The target is a Spy/CpxP family protein refolding chaperone from Paraburkholderia.

Target sequence: MKELHAELKITPAEEDQWAKVADVMRNHAKTVDDLIQRRHDNAQQQNAVENLQSWNEIARANAEGSKAMLDAFSALYTSMPDSQKKLADAAFRPTEAHTK

Starting antibody Fv, with VH and VL each numbered sequentially: VH: QVQLVQSGAEVKKPGASVKVSCKASGYRIRFHYTHWVRQAPGQGLEWMGTILALLDSINYAQKFQGRVSMTRDTSTSTVYMELSSLRYEDTAVYYCARDHSDSEFGFFGPYYHYLAYWGQGTLVTVSS VL: QSVLTQPASVSGSPGQSITISCTGTSSDVGYLYDVSWYQQHPGKAPKLMIYEDSKRASGVSSRFSGSKSGNTASLTISGLQAEDEADYYCFSRLRNRTSVFGGGTKLTVL

Modelled complex:
Amino acid sequence: MKELHAELKITPAEEDQWAKVADVMRNHAKTVDDLIQRRHDNAQQQNAVENLQSWNEIARANAEGSKAMLDAFSALYTSMPDSQKKLADAAFRPTEAHTK
Amino acid sequence: QVQLVQSGAEVKKPGASVKVSCKASGYRIRFHYTHWVRQAPGQGLEWMGTILALLDSINYAQKFQGRVSMTRDTSTSTVYMELSSLRYEDTAVYYCARDHSDSEFGFFGPYYHYLAYWGQGTLVTVSS
Amino acid sequence: QSVLTQPASVSGSPGQSITISCTGTSSDVGYLYDVSWYQQHPGKAPKLMIYEDSKRASGVSSRFSGSKSGNTASLTISGLQAEDEADYYCFSRLRNRTSVFGGGTKLTVL
């Protein structure tokens, strides 16, 4: 998180919105890992319906985490000046051709 | 196109340390799990651990706990594995591998523990 | 010595089907979860073939299929070809949130 904070040049005025983005990323990674672990720990004790419910929980957690990231980051992004938006666009672009 | 390019072969003495680098292109290492796997001559694959660069979230195989260190440098798109107190049995090819995600945000998916993209391997020879 | 046991070798003739098994050796630590399969030709890096027990990785022939029943995962290769001659590894997450490879299986195509 510290490297992304520096790369985006997060300002003191943006720190509260940044903290929400950072929390969403942390919470998502933890939630999915914990759900996968619970599915593993319970695998021998689940019937077919419970097994499908376990997988559905993981699928929903990924969709909800992606949406939470979109909502939190969009709020931060909208408040950014154009020069900072260009840094954000670069940081999230998928190809090496754009990285520094 | 995703590519992982590892540092060159190394020869080390027992008791030394080695640091292998894994330079990524075609994606951002920040949002993905990078795994390290080794293979001794004539032997099978051995998982050493994984790192999520975004959070510096690290998980080592118990066998390597206390001897292995996984780090990253997102500015150079490089992940590192350092193995200390080398022994003759640490002679192996060391691989880096990235998670199985088709998105820029591999940590959002449930596939972080599948090894979809591999480096070419780095031979580390421990010899006196 | 892996907690995942594979046969050391299997063989088949061109056009045949073969199955490689992967069985967890401990009910606590070695129970199979989220199995993946890797093919390795001599001198090459491994290649992901199957993930999530049965899903083919992109570009992998439909001749390769995976399944899991109880604590045993299986990789089946139908229509065996000479290029399938390689080492094959299963890989699974363990209860302690680490992961392990099976011991590997050498497939010979006669």
């Amino acid at each position: 998180m510290k490297e992304l904070h520096a790369e985006l040049k997060i300002t003191p005025a943006e720190e509260d919105q940044w903290a929400k983005v950072a929390d969403v990323m942390r919470n998502h990674a933890k939630t999915v890992d914990d759900l996968i672990q619970r599915r593993h720990d319970n695998a021998q004790q689940q019937n077919a319906v419970e097994n499908l419910q376990s997988w559905n929980e993981i699928a929903r957690a990924n969709a909800e985490g992606s949406k939470a990231m979109l909502d939190a980051f969009s709020a931060l992004y909208t408040s950014m000046p154009d020069s900072q938006k260009k840094l954000a666009d670069a940081a999230f672009r998928p190809t090496e051709a754009h990285t520094k | 196109q995703v590519q992982l390019v590892q540092s060159g072969a190394e020869v080390k003495k027992p008791g030394a340390s080695v640091k292998v680098s894994c330079k990524a292109s075609g994606y951002r290492i920040r949002f993905h799990y990078t795994h390290w796997v080794r293979q001794a001559p004539g032997q099978g694959l051995e998982w050493m651990g994984t790192i999520l660069a975004l959070l510096d979230s690290i998980n080592y195989a118990q066998k390597f706990q206390g001897r292995v260190s996984m780090t990253r440098d997102t500015s150079t798109s490089t992940v590192y594995m350092e193995l200390s107190s080398l022994r003759y049995e640490d002679t192996a090819v060391y691989y880096c591998a990235r998670d199985h995600s088709d998105s820029e945000f591999g940590f959002f998916g449930p596939y972080y523990h599948y090894l979809a993209y591999w480096g070419q391997g780095t031979l580390v020879t421990v010899s006196s | 010595q892996s907690v995942l046991t594979q046969p050391a070798s299997v063989s088949g003739s061109p056009g045949q089907s073969i199955t490689i098994s992967c069985t967890g050796t401990s009910s606590d630590v070695g129970y199979l979860y989220d199995v993946s399969w890797y093919q390795q030709h001599p001198g090459k890096a491994p290649k992901l073939m199957i993930y999530e027990d049965s899903k083919r990785a992109s570009g992998v022939s439909s001749r390769f299929s995976g399944s899991k029943s109880g604590n045993t995962a299986s990789l089946t290769i139908s229509g065996l070809q000479a290029e399938d001659e390689a080492d094959y590894y299963c890989f699974s997450r363990l209860r302690n949130r680490t992961s392990v490879f099976g011991g590997g299986t050498k497939l010979t195509v006669l």

All structures and binding effects here, however plausible, are computed and have not been measured.

## Mutant 1

This mutant combines VH F31L, VH Y112S and VL L94S. VH Phe31 rests against target Phe92, VH Tyr112 hydrogen-bonds to target Asp33 and touches Ile36, and VL Leu94 only grazes target Gln37.

The predicted effect is to weaken binding greatly. No reliable binding geometry emerges, though losing two aromatic rings from the interface may contribute.

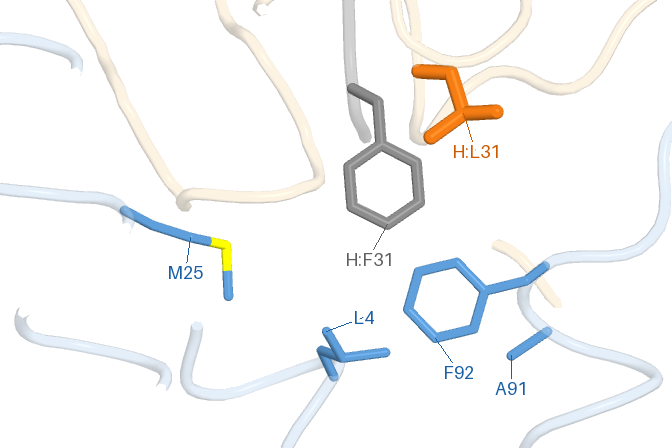
VH F31L near target Met25 and Phe92, with the old side chain gray, the new one orange and target residues blue. Dashes in these pictures mark polar contacts in a single prediction; the discussion ignores those that don't recur across predictions.

## Mutant 2

Next come VL Y31D and R97S. VL Tyr31 lies against target Ala43 and Gln44, its backbone bonded to His40. VL Arg97 forms salt bridges with target Asp33 and Asp34.

Of the two designs, the current lead is by far the better predicted binder. The mutant's placement is uncertain. Both changes make VL more negative, which probably suits this acidic stretch of helix poorly.

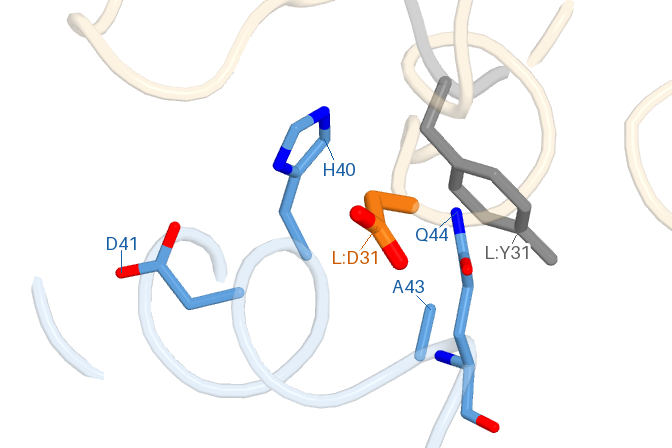
VL Y31D, overlaid on the earlier pose, near target His40, Asp41, Ala43 and Gln44.

## Mutant 3

VH L54Y accompanies VL R93H and L94N. VH Leu54 contacts target Met25 and pairs backbones with Met1. VL Arg93 engages target Asp33, Ile36 and Gln37, while VL Leu94 is peripheral.

Following these changes, the modelled complex shows severely impaired binding and no dependable pose. Histidine, shorter and mostly neutral, may replace arginine poorly beside target Asp33, but its effect is not isolated.

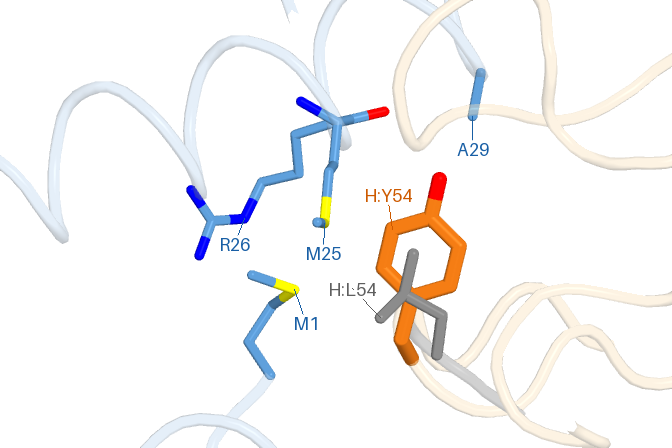
VH L54Y, overlaid on the earlier pose, near target Met1, Met25 and Arg26.

## Mutant 4

Here the changes are VH R30Y, VH Y112P and VL R95V. VH Arg30 pairs with target Glu7 and touches Leu4, VH Tyr112 meets target Asp33 and Ile36, and VL Arg95 pairs with target Asp41.

According to the model, this set likely diminishes binding. The pose is too uncertain to read. Lost charge pairing or a proline distorting CDR-H3 could be responsible.

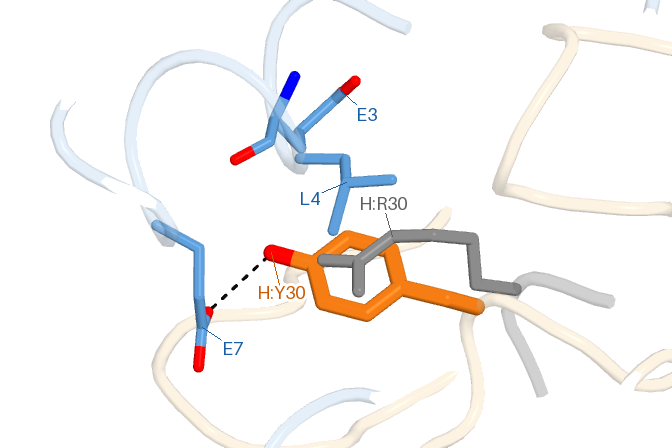
VH R30Y near target Glu3, Leu4 and Glu7.

## Mutant 5

VH R28K is paired with VL Y33W. VH Arg28 hydrogen-bonds to the backbone of target Ala90, Ala91 and Arg93. VL Tyr33 lies along target Ile36, Arg39 and His40, bonding to Arg39.

This pair improves predicted affinity, and the mutant becomes the current lead. VH Lys28 keeps the bond to target Ala90 and touches Thr95. VL Trp33 covers target Ile36, Gln37 and His40 and hydrogen-bonds to His40. Its broader ring may suit this helix face, although some other contacts lapse and either change could supply the gain.

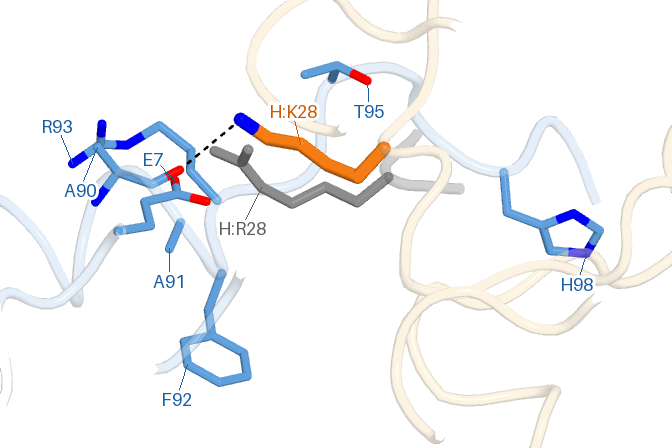
VH R28K near target Ala90, Ala91, Arg93 and Thr95.

## Mutant 6

The sole change is VH E104Q, in CDR-H3, where Glu104 leans on target Pro94.

Its predicted effect is to strengthen binding, so it is carried forward. VH Gln104 retains that contact and hydrogen-bonds to the backbone of target Phe92, while VH Phe108 gains contact with target Ala29. The likely reason is that an amide can donate a hydrogen bond to a backbone carbonyl, which a charged glutamate cannot.

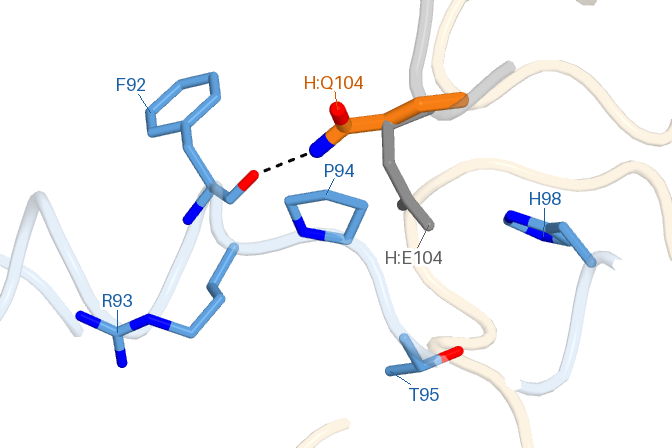
VH E104Q near target Phe92, Arg93 and Pro94.

## Mutant 7

This mutant carries VH S101Q and VL W33Q. VH Ser101 has no lasting target contact, whereas VL Trp33 spans target Ile36, Gln37 and His40.

Between mutant and current lead, the prediction strongly favors the lead. The antibody shifts, VH Gln101 stays unengaged, and VL Gln33 touches target His40 and Ala43. Losing the ring over Ile36 is a plausible cause, though the VH change may also matter.

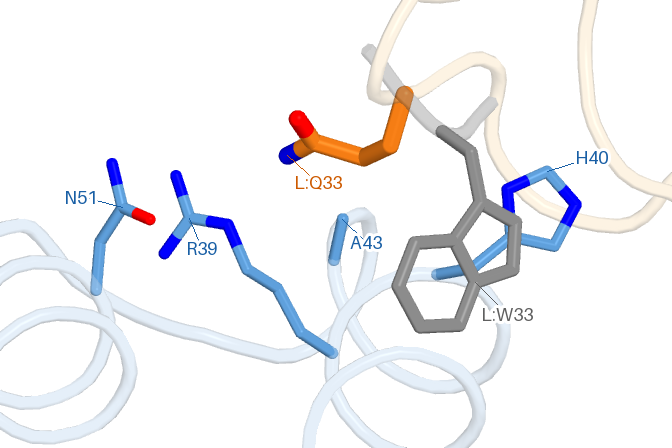
VL W33Q, with the old binder overlaid on the new pose, near target Arg39, His40 and Ala43.

## Mutant 8

VH S103N alters a CDR-H3 serine that makes no persistent contact with the target.

After this change, the complex shows greatly impaired predicted binding. VH Asn103 makes no contact either, and small rearrangements elsewhere do not explain so large a loss. Serine may help shape the loop.

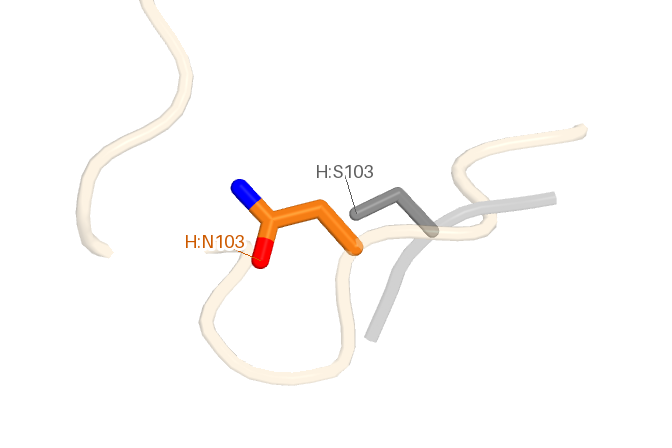
VH S103N, with no target residue close enough to draw.

## Mutant 9

VH K28D comes with VH R98L. In the current lead, VH Lys28 bonds to the backbone of target Ala90, Ala91 and Arg93 and touches Thr95. VH Arg98 has no steady target partner.

The model suggests that binding falls sharply. VH Asp28 keeps only the Thr95 contact, presumably because it cannot donate hydrogen bonds to carbonyls. VH Leu98 remains unengaged but could disturb the base of CDR-H3.

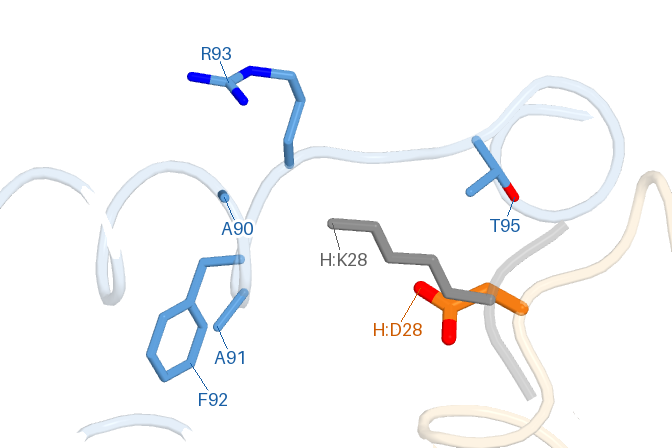
VH K28D near target Ala90, Ala91, Arg93 and Thr95.

## Mutant 10

VH Y117E replaces a tyrosine at the end of CDR-H3 that has no stable hold on the target.

The change weakens predicted affinity. VH Glu117 finds no partner, and VH Gln104 loses its bond to target Phe92, suggesting an indirect effect through the loop.

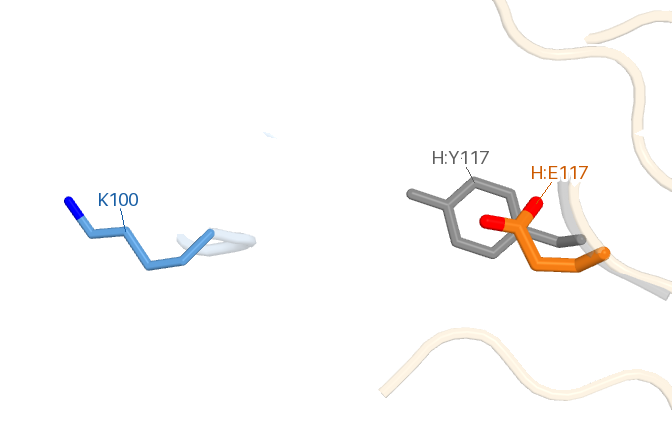
VH Y117E near target Lys100.

## Mutant 11

VH F31Y is combined with VL S58R. VH Phe31 sits against target Phe92, and VL Ser58 makes no regular target contact.

Together they are predicted to weaken binding. VH Tyr31 trades packing on Phe92 for a bond to the backbone of target Ala91, while VL Arg58 gains nothing. Nonpolar contact may be worth more here, although the changes are not separated.

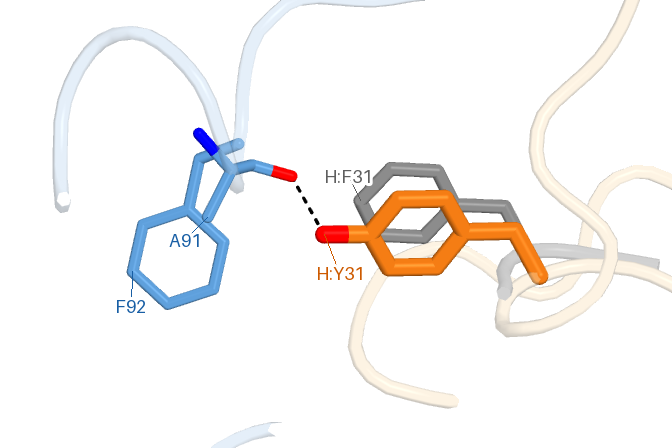
VH F31Y near target Ala91 and Phe92.

## Mutant 12

VH K28R and VL W33Y restore starting residues, alongside VL R97G. VH Lys28 binds the target backbone around Ala90, VL Trp33 covers target Ile36, Gln37 and His40, and VL Arg97 pairs with target Asp33 and Asp34.

Of the two designs, the current lead is expected to bind much better. VH Arg28 still bonds to the backbone, but VL Tyr33 misses Ile36 and VL Gly97 loses all steady contact. The missing salt bridges probably compound the reversal of an earlier gain.

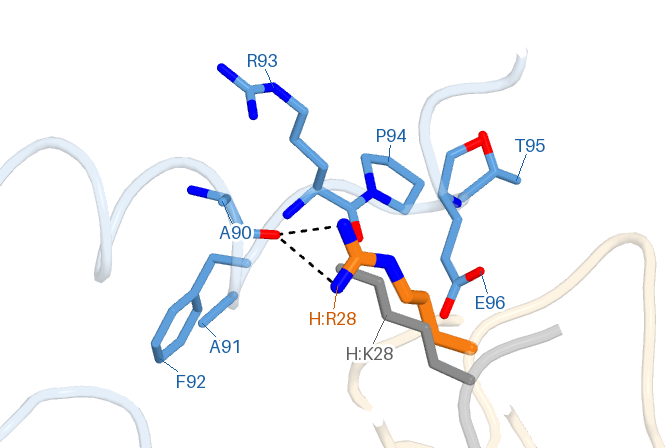
VH K28R near target Ala90, Arg93 and Glu96.

## Mutant 13

The changes are VH L55K and R98T. VH Leu55 nestles against target Met25, and VH Arg98 has no sustained contact.

Following them, modelled binding is heavily impaired, with no trustworthy pose. Lysine may fit poorly against methionine. VH Arg98 is also replaced in the much weaker mutant 9, so it may have a structural role.

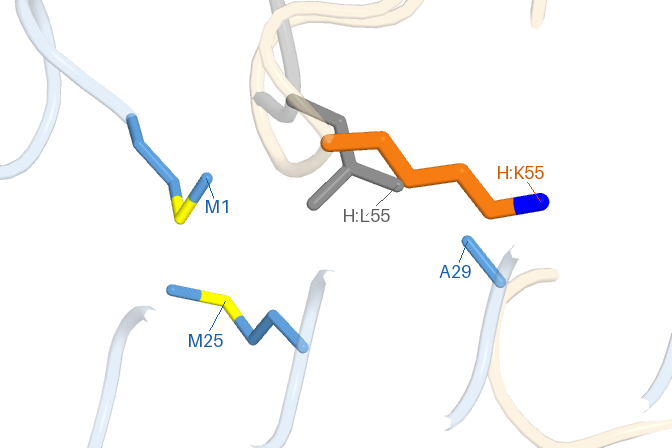
VH L55K near target Met1, Met25 and Ala29.

## Mutant 14

VH H32F changes a CDR-H1 histidine that touches and hydrogen-bonds to target His98.

By the model's account, this likely reduces binding. VH Phe32 holds no steady contact, probably because its ring lacks the nitrogens needed for that bond.

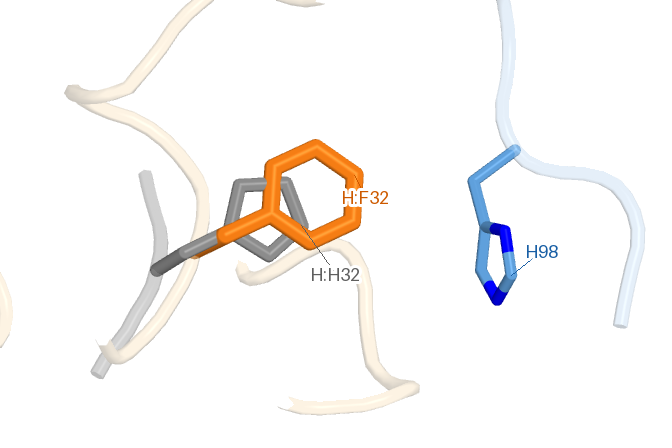
VH H32F near target His98.

## Mutant 15

VH R30M and F108L join VL N96P. VH Arg30 engages target Leu4, Glu7 and the Ala91 backbone. VH Phe108 touches target His28, Ala29 and Met69, while VL Asn96 has no consistent contact.

The combination improves predicted affinity and becomes the current lead. The pose shifts: VH Met30 lies against target Glu3 and Leu4, VH Leu108 touches target His28 and bonds to it through its backbone, and VL Pro96 meets target Asp33, Ile36 and Gln37. VH Lys28 now pairs with target Glu7, perhaps compensating for the lost arginine. No single change can be credited.

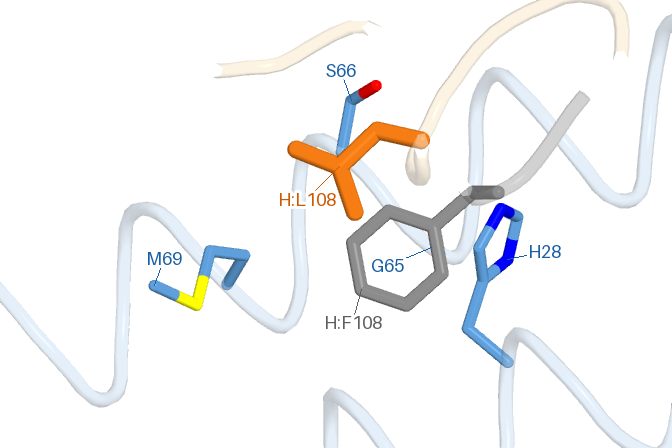
VH F108L, with the old binder overlaid on the new pose, near target His28, Ser66 and Met69.

## What the predictions favor

Mutant 15 is the best design overall, carrying VH R28K, R30M, E104Q and F108L with VL Y33W and N96P. Its predicted binding far exceeds that of the starting antibody, with moderate confidence in the interface.

Final sequence: VH: QVQLVQSGAEVKKPGASVKVSCKASGYKIMFHYTHWVRQAPGQGLEWMGTILALLDSINYAQKFQGRVSMTRDTSTSTVYMELSSLRYEDTAVYYCARDHSDSQFGFLGPYYHYLAYWGQGTLVTVSS VL: QSVLTQPASVSGSPGQSITISCTGTSSDVGYLWDVSWYQQHPGKAPKLMIYEDSKRASGVSSRFSGSKSGNTASLTISGLQAEDEADYYCFSRLRPRTSVFGGGTKLTVL

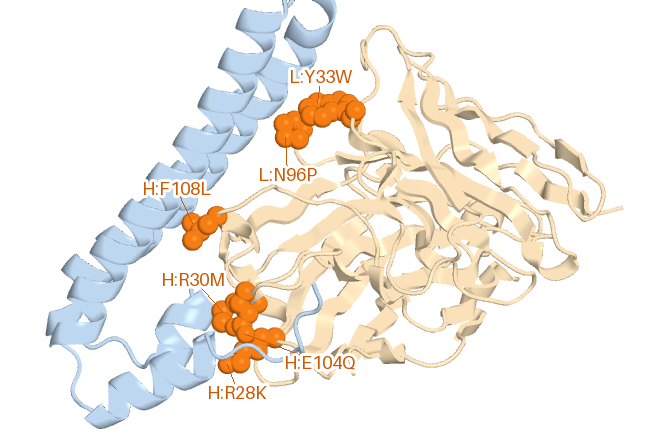
The final complex, with the target pale blue, the binder pale orange and side chains that differ from the start as orange spheres.

Around target Ala90 to Phe92, the predictions favor hydrogen-bond donors for the backbone and aromatic packing on the ring: lysine at VH 28 and phenylalanine at VH 31 and 105. Neutral glutamine is preferred to glutamate at VH 104, and histidine to phenylalanine at VH 32.

Target Leu4, Met25 and His28 are met by nonpolar side chains at VH 30, 54, 55, 107 and 108. Along the helix from target Ile36 to Gln44, the favored design places rings: VL Tyr31, Trp33 and Pro96. Target Glu3, Glu7 and Asp33 take positive partners in VH Arg72, VH Lys28 and VL Arg97.

The predictions argue against acids at VH 28 or VL 31, lysine at VH 55 and stripping arginines from CDR-L3, although that evidence comes from combined changes. They also favor keeping VH Ser103 and Tyr117, where single changes weaken modelled binding even though neither residue steadily touches the target.